Interviewer: The target is an archaeal dinitrogenase iron-molybdenum cofactor biosynthesis domain-containing protein: MKVAIVHNKENDLSPLDMGEIISIVDTDEKKVSQYENPGFERVPGGKEIAMATILRLKPDALIVKDGMMCPGSYRMSMGRIKFAYLQEEKLDDVLPKLENVGDFLTDDIPVDVYREDD

The starting minibinder is: RRRRPRPPLTAEQERLRREFWAEIDRFARLMAAAARSGDPYRQRQAVIREGLAYVESVPGLPELPFIEPYDAREDFQ

Co-folded model of the target and the binder:
Amino acid sequence: MKVAIVHNKENDLSPLDMGEIISIVDTDEKKVSQYENPGFERVPGGKEIAMATILRLKPDALIVKDGMMCPGSYRMSMGRIKFAYLQEEKLDDVLPKLENVGDFLTDDIPVDVYREDD
Amino acid sequence: RRRRPRPPLTAEQERLRREFWAEIDRFARLMAAAARSGDPYRQRQAVIREGLAYVESVPGLPELPFIEPYDAREDFQ
Repeated sequence: MKVAIVHNKENDLSPLDMGEIISIVDTDEKKVSQYENPGFERVPGGKEIAMATILRLKPDALIVKDGMMCPGSYRMSMGRIKFAYLQEEKLDDVLPKLENVGDFLTDDIPVDVYREDD
Repeated sequence: RRRRPRPPLTAEQERLRREFWAEIDRFARLMAAAARSGDPYRQRQAVIREGLAYVESVPGLPELPFIEPYDAREDFQ
């Protein structure tokens, strides 16, 4: 399956508008493709732009953490992708867990993932 | 650990990349203007809807890796 991860150049997992990079991990081929995040540092609207880009790339899932999204970007994603709520903060720590990502997929995520920033 | 240079883009790829980023900048400016409009909620939703449609339709986005390819097999092994 294909898993989307938003992160910065130091490989820290980041909110949709604060990571420079969108990584698409193909868990079957064990290959990572990386794209510039057009939502990076665009306030307001960056989280929605990032989500539009992610959805265009057609992943099966997005890795999420508290504060990752906003209500608008969450609404855009509903019914189109699943989520994996993970605790790891670094890309290098997430990648090994993606071998079994199917065990973490959910359609419903805690509100803290998409609560309004301001 | 050593950063690799980005592969050279063709002239067509460079043009598509410039057009994409110009449109993203335009949508960011429209979002800022919507925040100051007489109907911020409605105007913001209209800009988001247009931006979604653009990103879904733009040629070349999935075919233009903008950062050097990363082979995660080393991380999976």

All structures and binding outcomes here are computed predictions, not measurements.

In the first step, is the Ile48Val variant a poorer binder than the starting design?

Designer: No, it is predicted to be equivalent, so Ile48 stays. Either side chain on the binder's second helix rests against target Glu48, so isoleucine's extra carbon seems to add little.

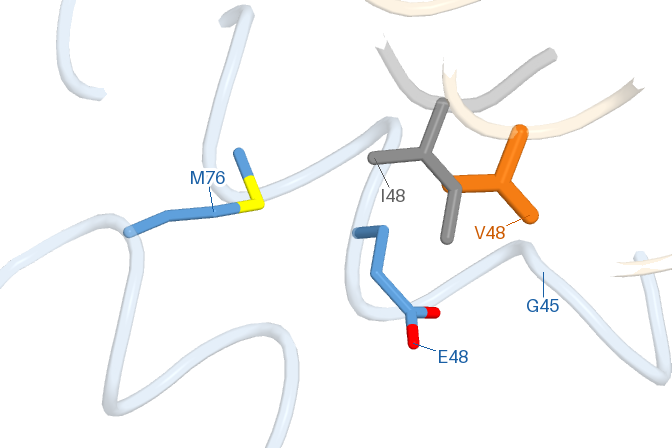
Ile48Val is shown with the old side chain gray, the new one orange, and target Gly45, Glu48 and Met76 blue. Dashes in these pictures mark polar contacts in a single prediction; some don't hold up in repeat predictions, and the text doesn't count them.

Interviewer: Would Pro65Leu be expected to raise or lower binding?

Designer: Raise it greatly, most likely, making this the best design so far. Proline, in the binder's third helix, only grazes target Gln34 and Tyr35. Leucine lies against target Tyr35, Glu36 and Pro38 and forms a backbone hydrogen bond with Glu36. Proline has no amide hydrogen, so freeing the backbone to pair may be the main benefit.

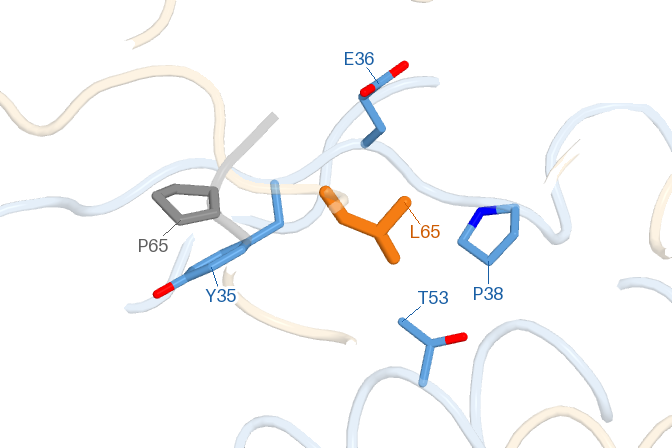
Pro65Leu is shown near target Tyr35, Glu36 and Pro38, with the old binder laid onto the new pose.

Interviewer: I'm worried Trp21Lys+Pro62Phe might wreck binding. Should I be?

Designer: Yes, binding is predicted to worsen, so both are dropped. Trp21, on the binder's first helix, covers target Glu36 and Pro38, whereas lysine offers only a salt bridge to Glu36. Phenylalanine at 62 keeps proline's contact with target Leu57 and adds Tyr35 and Arg56. Losing the broad tryptophan ring may be the cost, but neither mutation is isolated.

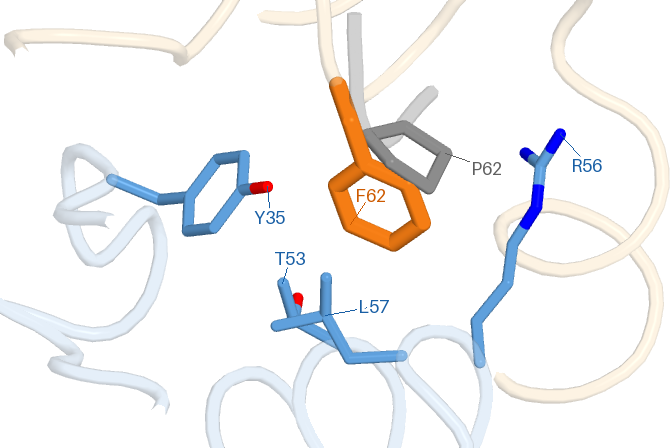
Pro62Phe is shown with target Tyr35, Arg56 and Leu57.

Interviewer: Does Arg2Glu+Ala46Arg disrupt association with the target?

Designer: No, modelled association is unaffected, and neither is kept. These binder positions, in the opening loop and second helix, make no lasting target contact before or after.

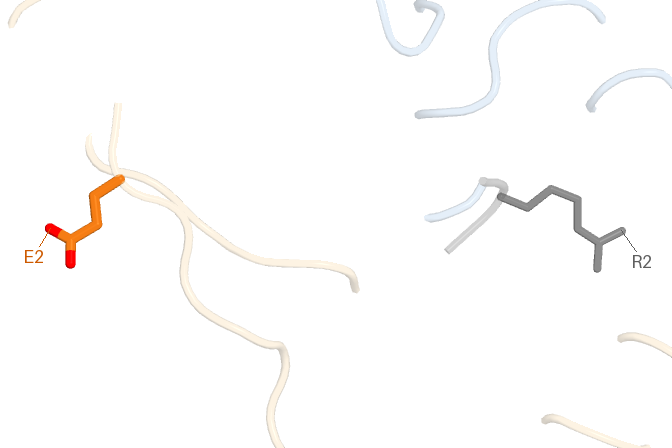
Arg2Glu is shown with the old binder laid onto the new pose and no target residue close enough to draw.

Interviewer: Does binding get worse or better with Phe27Gln+Asp75Leu?

Designer: Worse, the predictions say, so the pair is set aside. Phe27, on the binder's first helix, meets target Gly45 and Ile49, while glutamine hardly reaches Ile49. Leucine at 75, in the closing loop, still touches target Leu95 and removes a like charge near target Asp92. That sounds helpful, but either mutation could be responsible.

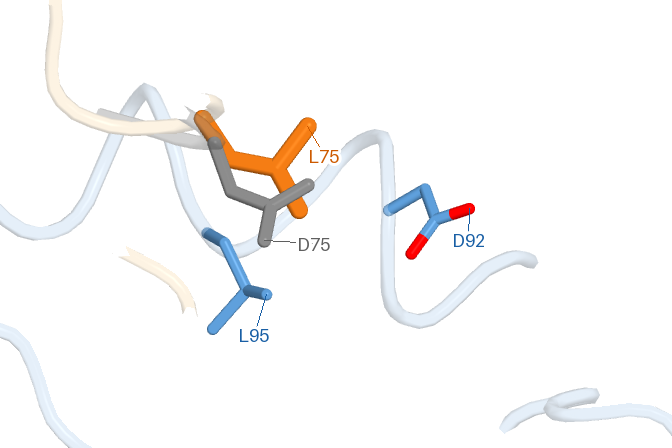
Asp75Leu is shown beside target Asp92 and Leu95.

Interviewer: Tell me whether Pro69Asp raises, lowers or preserves binding.

Designer: It raises predicted binding and joins Leu65 in the best design so far. Proline, in the binder's strand, only brushes target Val32 and Ser33. Aspartate sits against target Lys31 and Ser33, and its salt bridge to that lysine plausibly explains the gain. Binder Phe66 also picks up target Ser33.

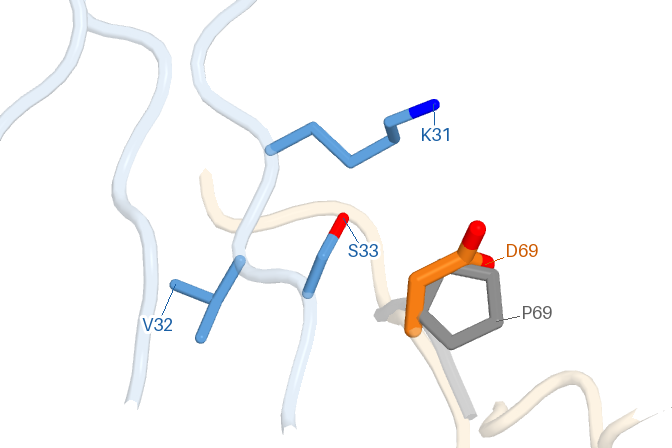
Pro69Asp is shown with target Lys31, Val32 and Ser33.

Interviewer: Is the Leu65Met variant a poorer binder than the best design so far?

Designer: No, it is computed to be equivalent, and leucine stays. Methionine loses target Pro38 but keeps Tyr35, Glu36 and the backbone hydrogen bond, suggesting some freedom in side-chain shape.

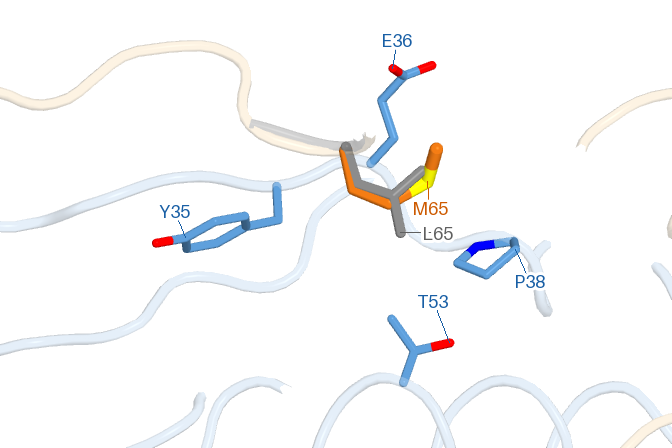
Leu65Met is shown near target Tyr35, Glu36 and Pro38.

Interviewer: Would Phe20Ile be expected to raise or lower binding?

Designer: Neither; predicted binding is unchanged, so Phe20 remains. Its ring reaches from the binder's first helix to target Pro38. Isoleucine loses that contact, which appears dispensable.

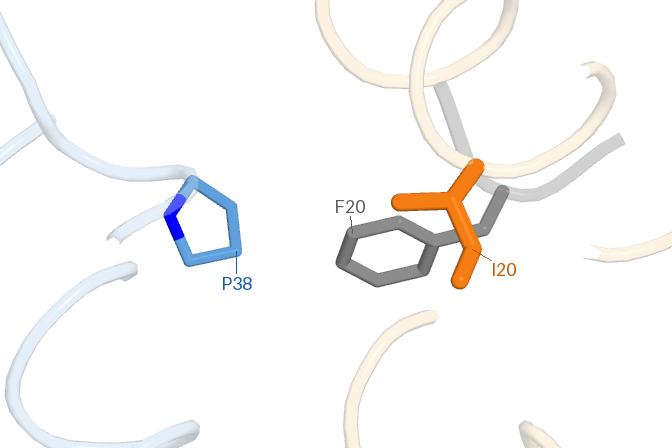
Phe20Ile is shown with target Pro38.

Interviewer: Should I worry that Glu68Gln might wreck binding?

Designer: No, it is predicted to leave binding alone, and it isn't adopted. Either residue in the binder's strand pairs its backbone with target Gln34. Glutamine adds a hydrogen bond to Gln34, while binder Phe66 loses touch with target Ser33.

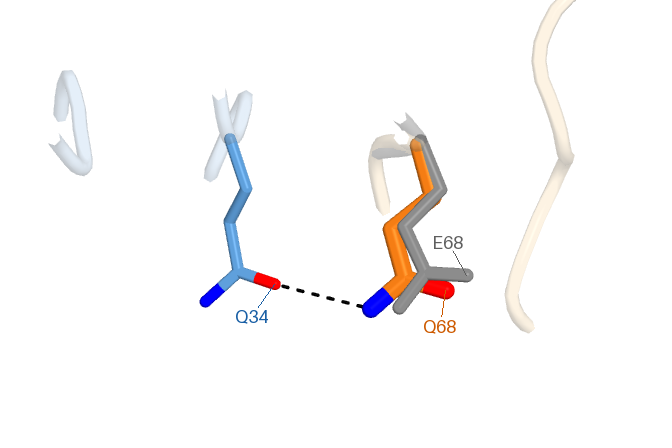
Glu68Gln is shown beside target Gln34.

Interviewer: Does Val55Tyr+Phe76Gln disrupt association?

Designer: Yes, modelled association weakens, and both are discarded. Tyrosine, on the second helix, keeps valine's contacts with target Ala52 and Arg56 and adds a hydrogen bond to Thr53. In the closing loop, however, Phe76 nestles among target Val25, Thr27, Lys30, Leu98 and Glu99, and glutamine holds none of them. Binder Asp69 also loses its salt bridge. I suspect the missing aromatic anchor, though this step cannot separate the mutations.

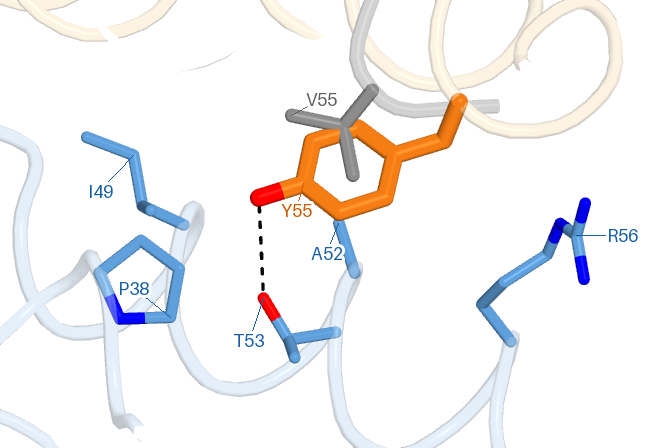
Val55Tyr is shown with target Ala52, Thr53 and Arg56.

Interviewer: Does binding get worse or better with Phe27Thr?

Designer: Most likely neither, by prediction, so Phe27 stays. Threonine gives up target Gly45 and only skims Ile49, much as glutamine does. That hints that Asp75Leu contributes to the earlier loss, without proving it.

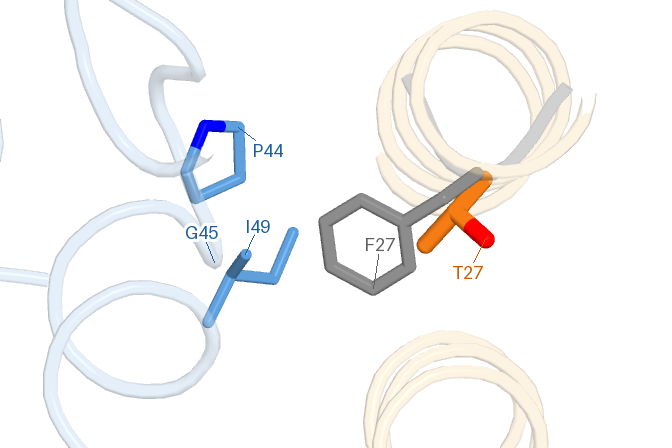
Phe27Thr is shown near target Pro44, Gly45 and Ile49.

Interviewer: Does Leu61Glu raise, lower or preserve binding?

Designer: It lowers predicted binding sharply, so leucine is retained. Both residues, in the binder's third helix, lean on target Arg56, and the contacts don't explain the drop. Glutamate gains no salt bridge, so perhaps it puts a charge where a nonpolar surface is needed.

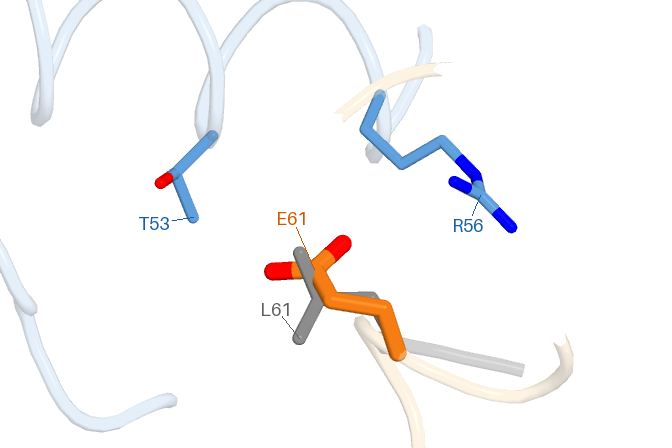
Leu61Glu is shown with target Thr53 and Arg56.

Interviewer: Is the Leu65Gly+Asp75Gly variant a poorer binder than the best design so far?

Designer: Yes, it is predicted to be far poorer and goes no further. Gly65 keeps the backbone bond to target Glu36 but loses leucine's side-chain contacts. Gly75 only grazes target Leu95, where aspartate rests, and Pro96. Glycine's flexibility could loosen either segment, and the blame cannot be divided.

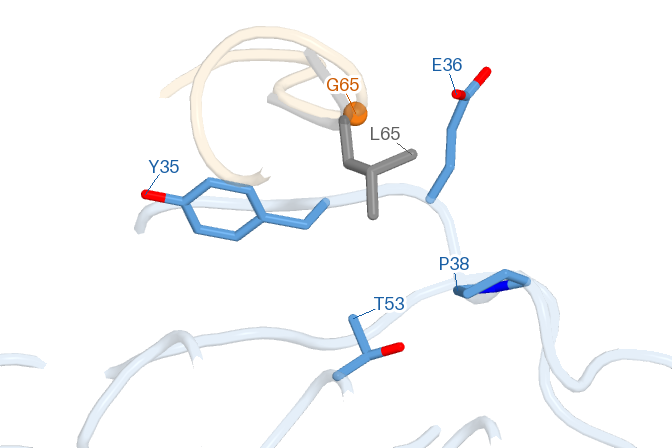
Leu65Gly is shown near target Tyr35, Glu36 and Pro38.

Interviewer: Would Phe66Pro be expected to raise or lower binding?

Designer: Lower it, most likely, so Phe66 stays. From the loop before the binder's strand, it lies against target Ser33 and Tyr35. Proline makes only glancing contact with target Gln34, Tyr35 and Glu36, and binder Leu65 loses Tyr35 too. The missing ring and constrained backbone may both matter.

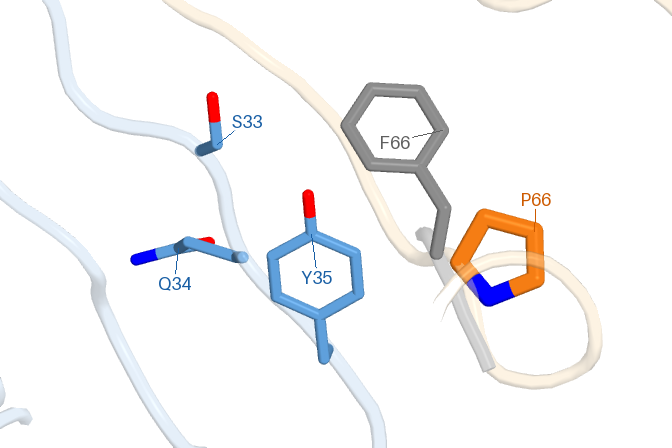
Phe66Pro is shown with target Ser33, Gln34 and Tyr35.

Interviewer: I'm worried Arg1Asn might wreck binding. Should I be?

Designer: No, computed binding is about the same, and arginine remains. At the binder's tip it scarcely reaches target Asp92, and asparagine makes no stable contact, so there seems little to lose.

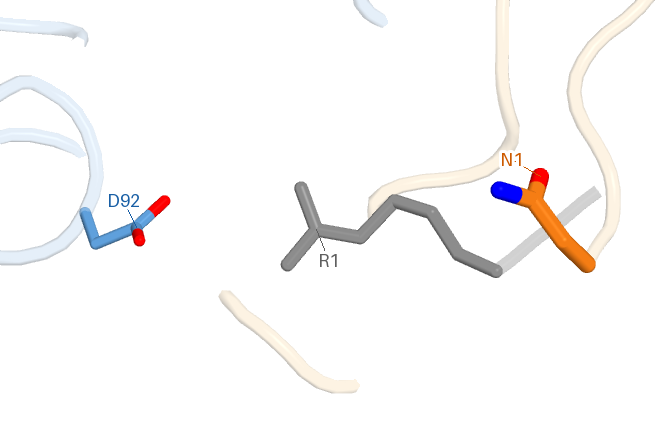
Arg1Asn is shown with target Asp92.

Interviewer: Does Met31Phe+Gly51Leu disrupt association?

Designer: No, predicted association is promoted, and both enter the best design so far. On the first helix, methionine touches only target Pro44, while phenylalanine also covers Gly45, Glu48 and Ile49. On the second, glycine hardly meets target Ile49, while leucine presses against Glu48, Ile49 and Ala52. Binder Phe27 loses its contacts there. The larger nonpolar pair probably fills this patch better, though neither earns the credit alone.

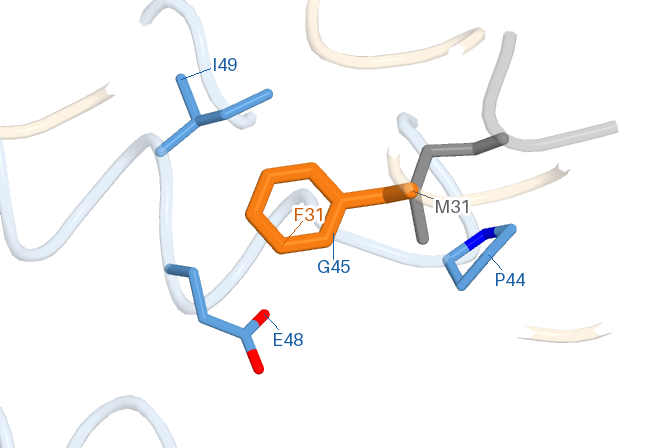
Met31Phe is shown with target Pro44, Gly45, Glu48 and Ile49.

Interviewer: Does binding get worse or better with Phe31Tyr+Leu65Asn?

Designer: Neither is expected, and the pair isn't kept. Tyrosine loses target Ile49 but hydrogen-bonds to Glu48. Asparagine loses leucine's side-chain contacts yet keeps the backbone bond to target Glu36. Unless the mutations offset each other, the backbone at 65 may matter more than a greasy side chain.

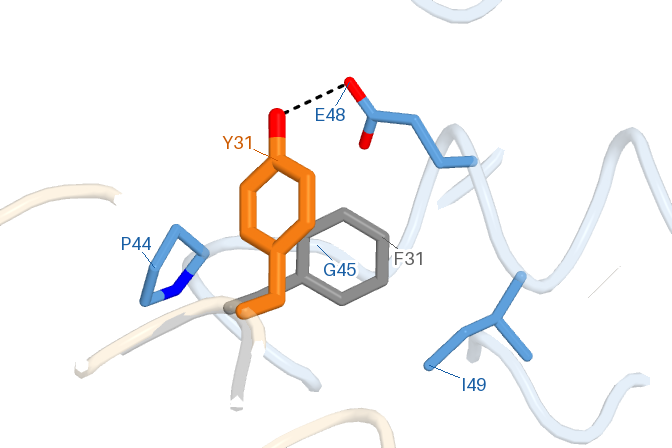
Phe31Tyr is shown with target Pro44, Gly45, Glu48 and Ile49.

Interviewer: Tell me whether Arg6Ser+Glu68His raises, lowers or preserves binding.

Designer: It preserves predicted binding, and neither is carried forward. Serine, in the opening loop, loses only arginine's faint contact with target Glu36. Histidine keeps the backbone pairing with target Gln34 and adds a hydrogen bond and close contact there. As with glutamine, binder Phe66 loses target Ser33.

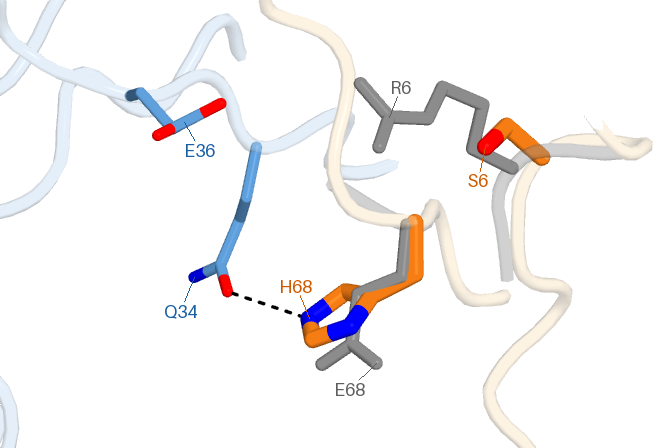
Glu68His and Arg6Ser are shown with target Gln34 and Glu36.

Interviewer: Which design is best overall?

Designer: The one carrying Met31Phe+Gly51Leu+Pro65Leu+Pro69Asp. It is predicted to bind far better than the start, with a confidently modelled interface.

Its sequence is: RRRRPRPPLTAEQERLRREFWAEIDRFARLFAAAARSGDPYRQRQAVIRELLAYVESVPGLPELLFIEDYDAREDFQ

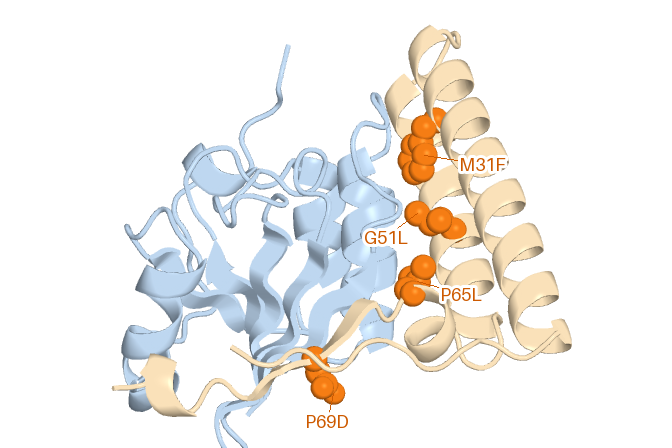
The whole final complex is shown with the target pale blue, the binder pale orange and the side chains that differ from the start as orange spheres.

Interviewer: What does this target want from a binder?

Designer: The predictions favor a binder backbone that pairs along target Lys30 to Glu36, with aspartate at binder position 69 facing target Lys31. Leucine or methionine suits position 65, and asparagine is tolerated alongside Tyr31. They also favor bulky nonpolar side chains at binder positions 31 and 51 together, over the target patch around Ile49, plus Leu61 against target Arg56 and Phe66 against target Tyr35. Binder Trp21, Asp75 and Phe76 seem worth keeping, though that evidence comes only from paired mutations.

They argue against proline at 65, 66 or 69, glutamate at 61, and glycines at 65 and 75 together. Mutations near the binder's amino terminus and extra hydrogen bonds to target Gln34 bring no predicted gain.